# Side-chain changes in a nanobody against a TfoX/Sxy family protein

The target was a TfoX/Sxy family protein from a Thermoleophilia bacterium.

Target sequence: MSPGTGAPEGMRNIGPTTAKWLTEVGIDSPERLRRVGAAEAYRMIKAWRPWDVTLILLWALEGAINDIDWIDVSPERRLELRREVDEVEPD

Starting nanobody, numbered sequentially along the chain: EVQLVESGGGLVQAGGSLRLSCVASGITISGNILAWYRQPPGNERDWVATILKGSTRYADSVKGRFTVSRDNAKNTLYLQMNSLEPEDTATYYCWDVLNRIWGQGTLVTVSS

The predicted pose of the binder on its target:
Amino acid sequence: MSPGTGAPEGMRNIGPTTAKWLTEVGIDSPERLRRVGAAEAYRMIKAWRPWDVTLILLWALEGAINDIDWIDVSPERRLELRREVDEVEPD
Amino acid sequence: EVQLVESGGGLVQAGGSLRLSCVASGITISGNILAWYRQPPGNERDWVATILKGSTRYADSVKGRFTVSRDNAKNTLYLQMNSLEPEDTATYYCWDVLNRIWGQGTLVTVSS
């Protein structure tokens, strides 16, 4: 049996691809992910892999931190998170 | 005051080269995730490259032609652009991801 990618394996919503992406940006444990937070982790991964990520990743990270399915991240929380990750300069 | 200032843009013939600089002040860039983006006239900003520690990733359209480097002593991020093509014409921005800071941009025009 092969070990995982060294990322926060076993966290809800976190498959092998997401675990790899987290490790690439230095988030290599569940404790570090919880400390960094979903928004900042998403921003780091998107900066490293801009063409590979969607907002579903953001919901997945939030759910992982809170041990809920990404589908269950509330609309209010999703709006907060979108504001936190907005990188587009205002016109 | 925290800011990023790009320079080195200008007019260049196709096939030519330019080196862009992004000088940071008020912050230290070492250890940060830093990126180059570009905005072609009339279009959205597009990702060019990102540097994280000693690793760099590039957009497919610039791989092999562009190189990102960092000089920590000068607190400066560089973009070496070789074999320039007219479609590289854009305003180039540097972006400090962790500090959420964009530079003001430097215009590169590549003529045929």

All structures and binding changes here were computed, and none was checked by measurement.

## 1. Binder positions 57 and 95

With histidine in place of Arg57 and tyrosine in place of Trp95, the candidate was predicted to be a far weaker binder than the parent sequence, here the starting design. It could not be placed reliably on the target. In CDR2, Arg57 had lain against target Trp48 and Arg49 and hydrogen-bonded to the Trp48 backbone, while Trp95 in CDR3 had touched target Glu87. Either smaller replacement may have fallen short of its partners.

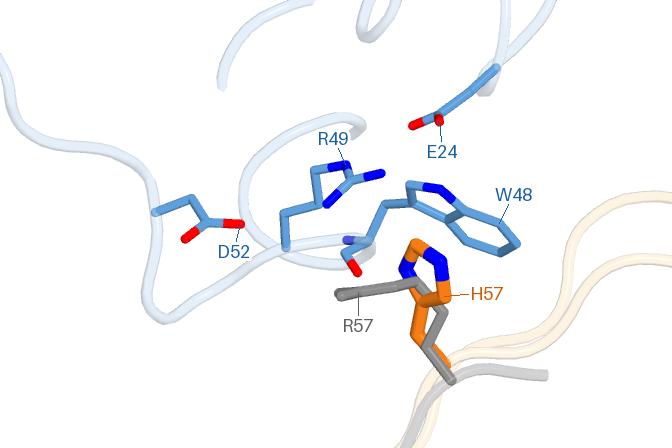
Histidine in place of Arg57 near target Trp48, Arg49 and Asp52, with the old side chain gray, the new one orange and target residues blue. Only one of the repeated predictions is pictured each time, with dashes for its possible hydrogen bonds; the text goes by what most predictions agree on, which may be fewer bonds.

## 2. Binder positions 55 and 97

In simulations, the candidate with valine in place of Ser55 and leucine in place of Val97 bound far less favorably than the parent sequence. Its position was uncertain. Ser55 in CDR2 had touched target Trp48. Val97 in CDR3 had rested on target Arg43 and Ala47, with a backbone hydrogen bond to Arg43 that may depend on a close side-chain fit.

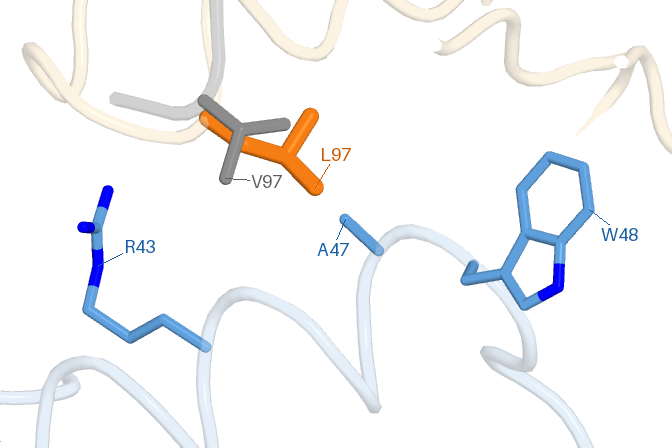
Leucine in place of Val97, overlaid on the earlier pose near target Arg43 and Ala47.

## 3. Binder positions 52 and 100

For threonine in place of Leu52 and lysine in place of Arg100, predicted affinity fell sharply. No dependable complex emerged. Leu52 in CDR2 had covered target Val25 and Trp48, a hydrophobic patch that probably suits polar threonine poorly. Arg100 in CDR3 had hydrogen-bonded to the backbone of target Glu84, and lysine kept its charge without its reach.

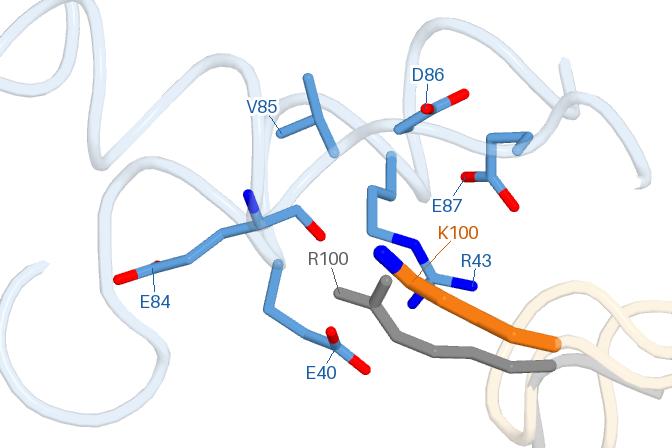
Lysine in place of Arg100, overlaid on the earlier pose near target Arg43 and Glu84.

## 4. Binder positions 33 and 100

With methionine in place of Ile33 and threonine in place of Arg100, predicted binding weakened. In CDR1, Met33 kept isoleucine's contact with target Met44 and added Val25 and Trp48. Thr100 still touched target Arg43, now without like charges meeting, but lost the bond to Glu84.

Elsewhere, binder Val97 lost its hydrogen bond to target Arg43, and binder Arg45 gained contact with target Pro90 but lost its salt bridge to Glu89. The polar losses apparently outweighed the added packing.

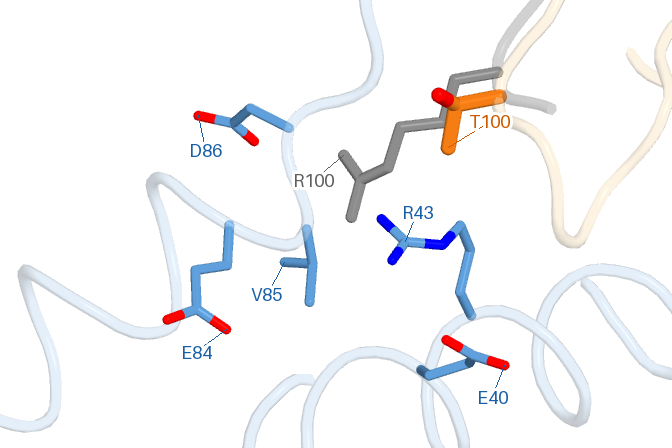
Threonine in place of Arg100 near target Arg43 and Glu84.

## 5. Binder positions 52 and 59

Phenylalanine in place of Leu52 and glycine in place of Ala59 increased the binder's predicted affinity. Phe52 kept target Val25 and Trp48 and also reached Glu24, while binder Ile33 picked up target Val25. Gly59 in CDR2 only grazed target Trp51, where alanine had rested.

The broad aromatic ring plausibly covered the hydrophobic patch better, although neither mutation was tested alone. Both were carried forward in the new parent sequence.

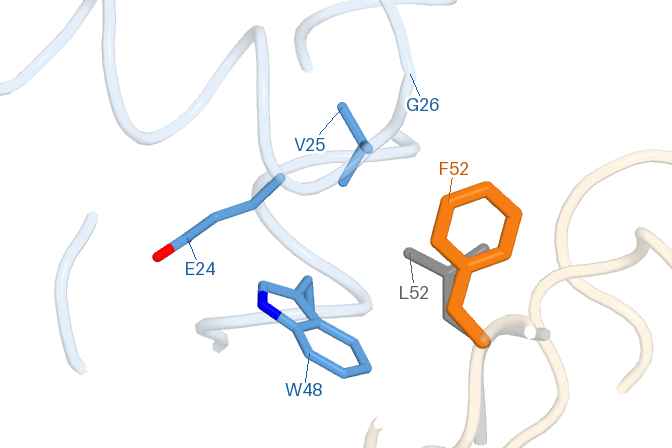
Phenylalanine in place of Leu52 near target Glu24, Val25 and Trp48.

## 6. Binder positions 52 and 57

Putting leucine in place of Phe52 and aspartate in place of Arg57 sent predicted binding far below that of the parent sequence. The model found no convincing placement. Leucine had been tolerated at the start, which cast suspicion on aspartate. In this parent, Arg57 also formed a salt bridge with target Asp52, which another negative charge would probably repel.

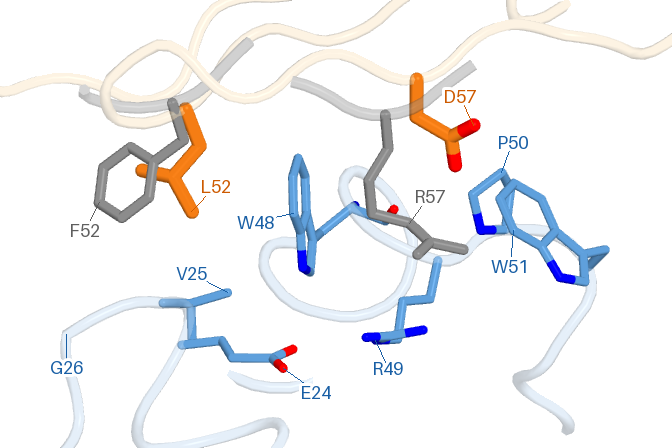
Aspartate in place of Arg57 and leucine in place of Phe52 near target Val25, Trp48 and Arg49.

## 7. Binder positions 52 and 55

Carrying threonine in place of both Phe52 and Ser55, this candidate was a much weaker predicted binder than the parent sequence. Its docking was unresolved. Both original residues had touched target Trp48. As in candidate 3, threonine at 52 may have offered too little hydrophobic surface.

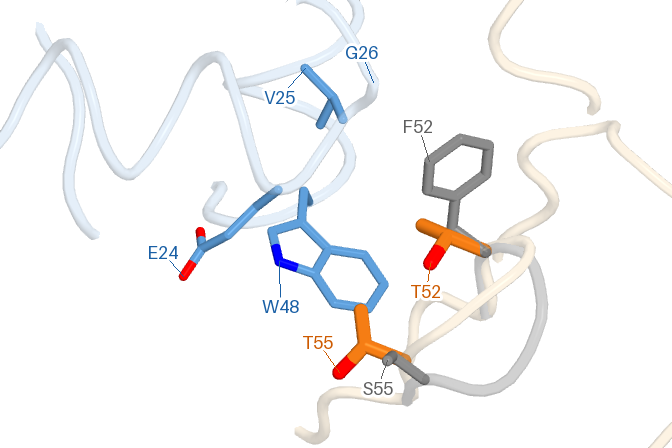
Threonine in place of Phe52 and Ser55, overlaid on the earlier pose near target Val25 and Trp48.

## 8. Binder positions 50 and 59

When simulated, the candidate with proline in place of Thr50 and tyrosine in place of Gly59 bound much less favorably than the parent sequence. It adopted a different pose, with both new residues against target Ala47. Thr50 in CDR2 had touched target Trp48 and hydrogen-bonded to the Ala47 backbone. Proline cannot donate such a bond, and tyrosine may have been too bulky beside target Trp51.

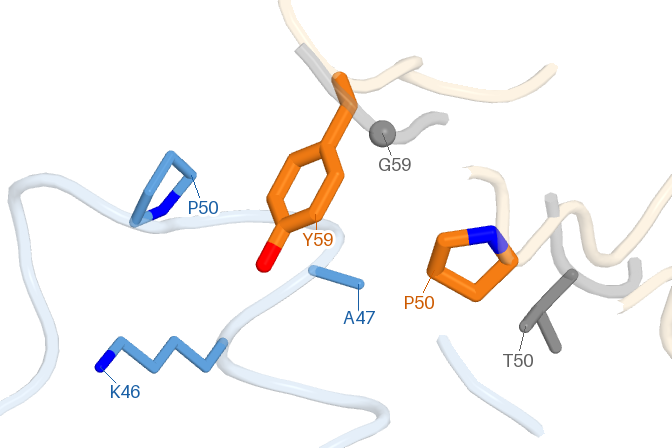
Proline in place of Thr50 and tyrosine in place of Gly59 near target Ala47, with the old binder overlaid on the new pose.

## 9. Binder positions 55 and 57

For threonine in place of Ser55 and lysine in place of Arg57, computed affinity dropped steeply. No trustworthy arrangement was found. Threonine added just a methyl group beside target Trp48. Lysine stayed positive but lacked arginine's flat, branched tip, which may be needed to engage target Asp52 and the Trp48 backbone together.

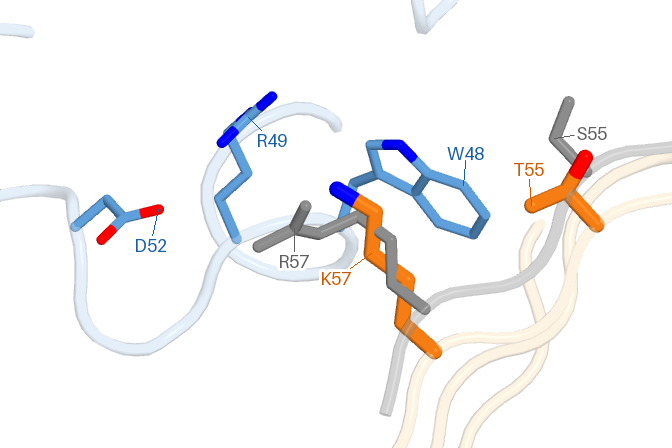
Lysine in place of Arg57 and threonine in place of Ser55 near target Trp48, Arg49 and Asp52.

## 10. Binder positions 33 and 55

With leucine in place of Ile33 and threonine in place of Ser55, predicted binding improved. Leu33 kept target Met44 and exchanged Val25 for Ala47, while Thr55 stayed against target Trp48. Binder Leu98 also gained contact with target Glu40.

Leucine's different branching may have fitted the target helix better, but the credit could not be divided. Because Thr55 was tolerated here, the accompanying mutations became the likelier culprits in candidates 7 and 9. Leu33 and Thr55 both entered the parent sequence.

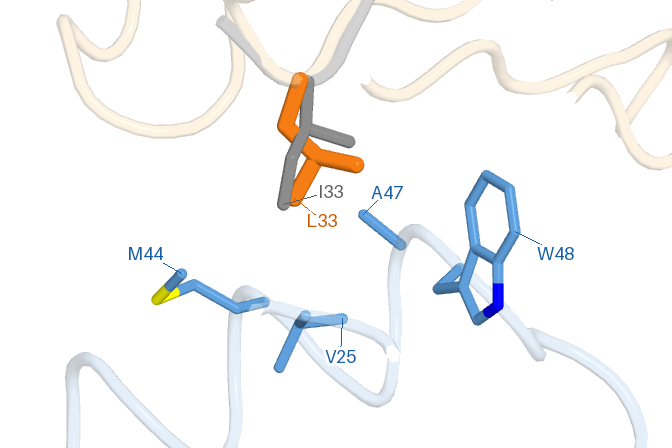
Leucine in place of Ile33 near target Val25, Met44 and Ala47.

## 11. Binder positions 51 and 52

Arginine in place of Ile51 and proline in place of Phe52 greatly decreased the binder's predicted affinity. The complex was poorly defined. Ile51 had only brushed target Trp48, whereas Phe52 had spanned target Glu24, Val25 and Trp48. Proline removed that aromatic cover, and either mutation might have distorted CDR2.

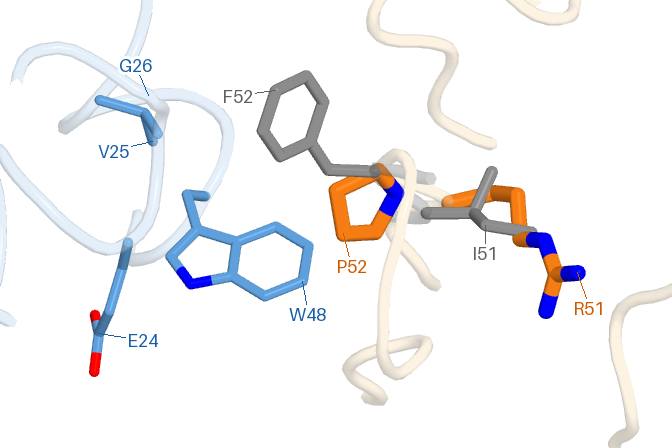
Proline in place of Phe52 and arginine in place of Ile51, overlaid on the earlier pose near target Val25 and Trp48.

## 12. Binder positions 50 and 100

Putting serine in place of Thr50 and phenylalanine in place of Arg100 sent predicted binding sharply down. No clear binding mode appeared. Serine kept a hydroxyl but lacked threonine's methyl, which may have helped it fit against target Ala47 and Trp48. Phenylalanine's side chain could not hydrogen-bond to target Glu84.

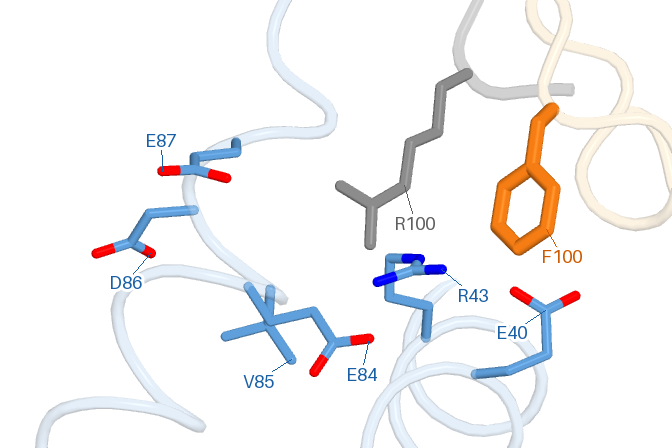
Phenylalanine in place of Arg100 near target Arg43 and Glu84.

## 13. Binder positions 97 and 100

With alanine in place of Val97 and aspartate in place of Arg100, the candidate was expected to be a far weaker binder than the parent sequence. Its placement was unreliable. Alanine offered less surface to target Ala47. Aspartate might have attracted target Arg43, but it could not donate the bond to Glu84 and brought negative charge toward an acidic stretch.

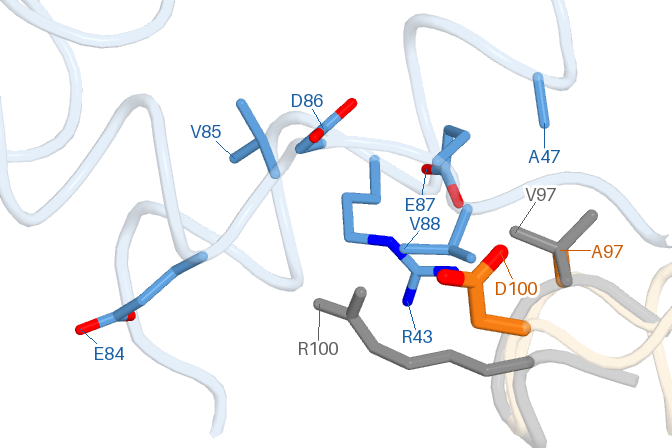
Aspartate in place of Arg100 and alanine in place of Val97, overlaid on the earlier pose near target Arg43, Ala47 and Glu84.

## 14. Binder positions 57 and 97

In the modelled complex, the candidate with glycine in place of Arg57 and isoleucine in place of Val97 bound far less favorably than the parent sequence. Its orientation was doubtful. Glycine removed the side chain that had engaged target Trp48, Arg49 and Asp52, probably obscuring any effect of isoleucine beside target Ala47.

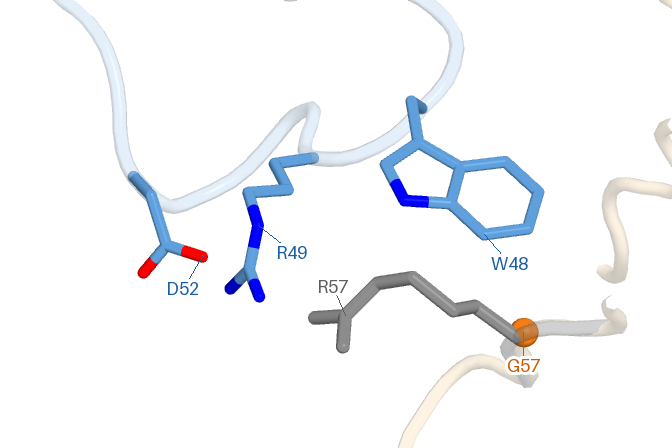
Glycine in place of Arg57, overlaid on the earlier pose near target Trp48, Arg49 and Asp52.

## 15. Binder positions 59 and 97

For phenylalanine in place of Gly59 and leucine in place of Val97, predicted affinity fell heavily. No credible complex formed. Both mutations added bulk, beside target Trp51 and Ala47 respectively. Together with candidates 2 and 8, this suggested limited room at one or both sites.

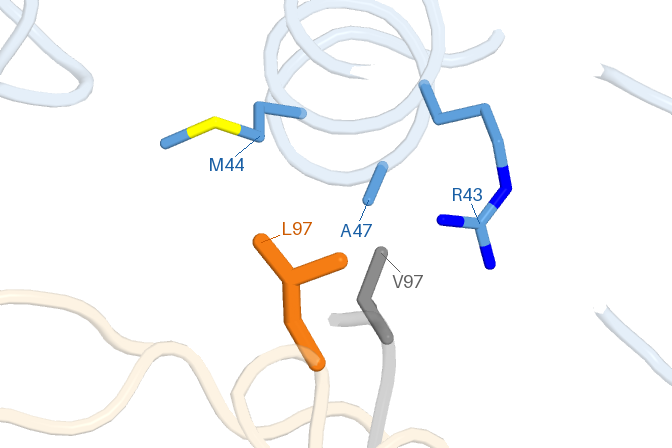
Leucine in place of Val97 near target Arg43, Met44 and Ala47.

## 16. Binder positions 33 and 57

With phenylalanine in place of Leu33 and tryptophan in place of Arg57, modelled binding weakened greatly. The binder's location remained unclear. Phenylalanine may have crowded target Met44 and Ala47, while uncharged tryptophan could not keep the salt bridge to target Asp52.

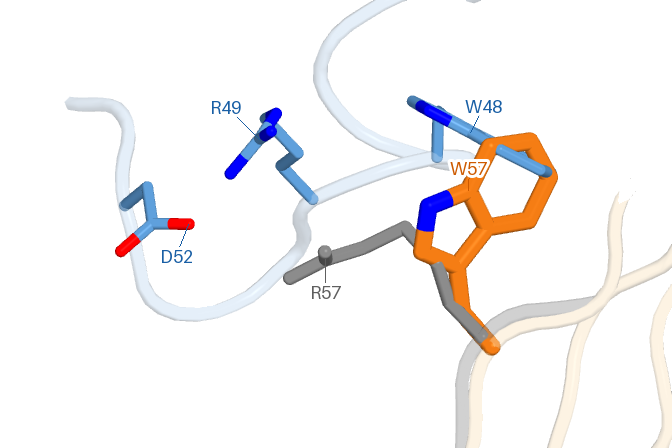
Tryptophan in place of Arg57, overlaid on the earlier pose near target Trp48, Arg49 and Asp52.

## 17. Binder positions 33 and 57

Arginine in place of Leu33 and lysine in place of Arg57 markedly decreased the binder's expected affinity. The pose could not be trusted. Arg33 probably brought charge against hydrophobic target Met44 and Ala47, and Lys57 may again have missed arginine's paired polar contacts.

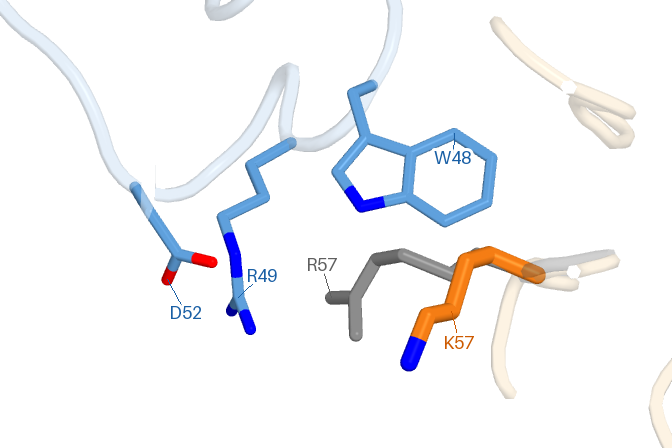
Lysine in place of Arg57, overlaid on the earlier pose near target Trp48, Arg49 and Asp52.

## 18. Binder positions 50 and 57

Putting isoleucine in place of Thr50 and lysine in place of Arg57 drove predicted binding far down. The model settled on no firm arrangement. Isoleucine lacked a hydroxyl for the backbone of target Ala47, so both CDR2 hydrogen bonds to the target helix may have been compromised.

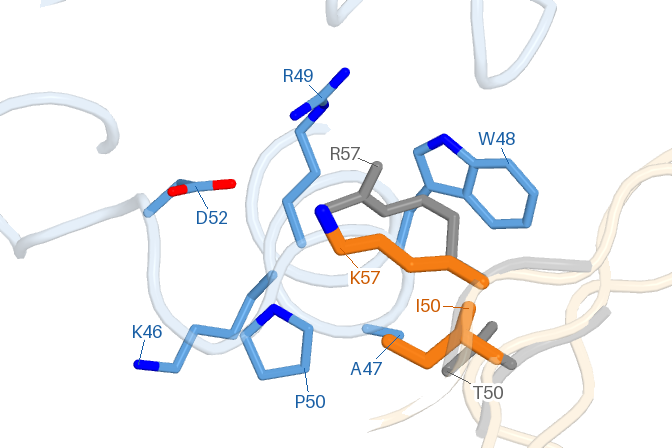
Lysine in place of Arg57 and isoleucine in place of Thr50, overlaid on the earlier pose near target Ala47, Trp48 and Asp52.

## The resulting design

Candidate 10 was the best overall, carrying Leu33, Phe52, Thr55 and Gly59. It was predicted to bind far better than the starting design, with moderate confidence in its interface.

Final sequence: EVQLVESGGGLVQAGGSLRLSCVASGITISGNLLAWYRQPPGNERDWVATIFKGTTRYGDSVKGRFTVSRDNAKNTLYLQMNSLEPEDTATYYCWDVLNRIWGQGTLVTVSS

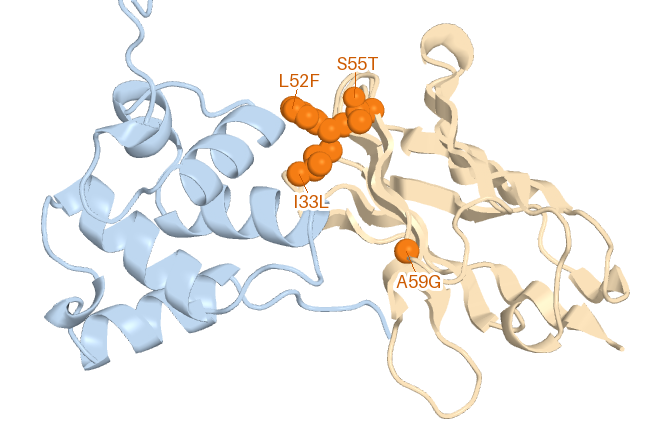
The whole final complex, with the target pale blue, the binder pale orange and side chains differing from the start as orange spheres.

## What the predictions favored

Mutations always came in pairs, so preferences at single positions remained inferences. The predictions favored hydrophobic cover over the target's helices: an aromatic binder residue at 52 for target Val25 and Trp48, leucine at 33 for Met44 and Ala47, and compact valine at 97 beside Ala47. Small residues suited binder positions 55 and 59.

They also favored keeping binder Thr50, Arg57 and Arg100, which hydrogen-bonded to the backbones of target Ala47, Trp48 and Glu84 respectively, with Arg57 also pairing with target Asp52. Every candidate replacing one of these three fared worse, even though both arginines lay near positive target residues. The framework contributed too, with binder Trp47 against target Pro50 and Trp51, and binder Arg45 and Trp102 against target Glu89 and Pro90, though these were never varied.

The changes to avoid, according to the predictions, were threonine or proline at binder position 52, aromatic bulk at 33 or 59, charge at 33, resizing Val97, and replacing either Arg57 or Arg100, even with lysine.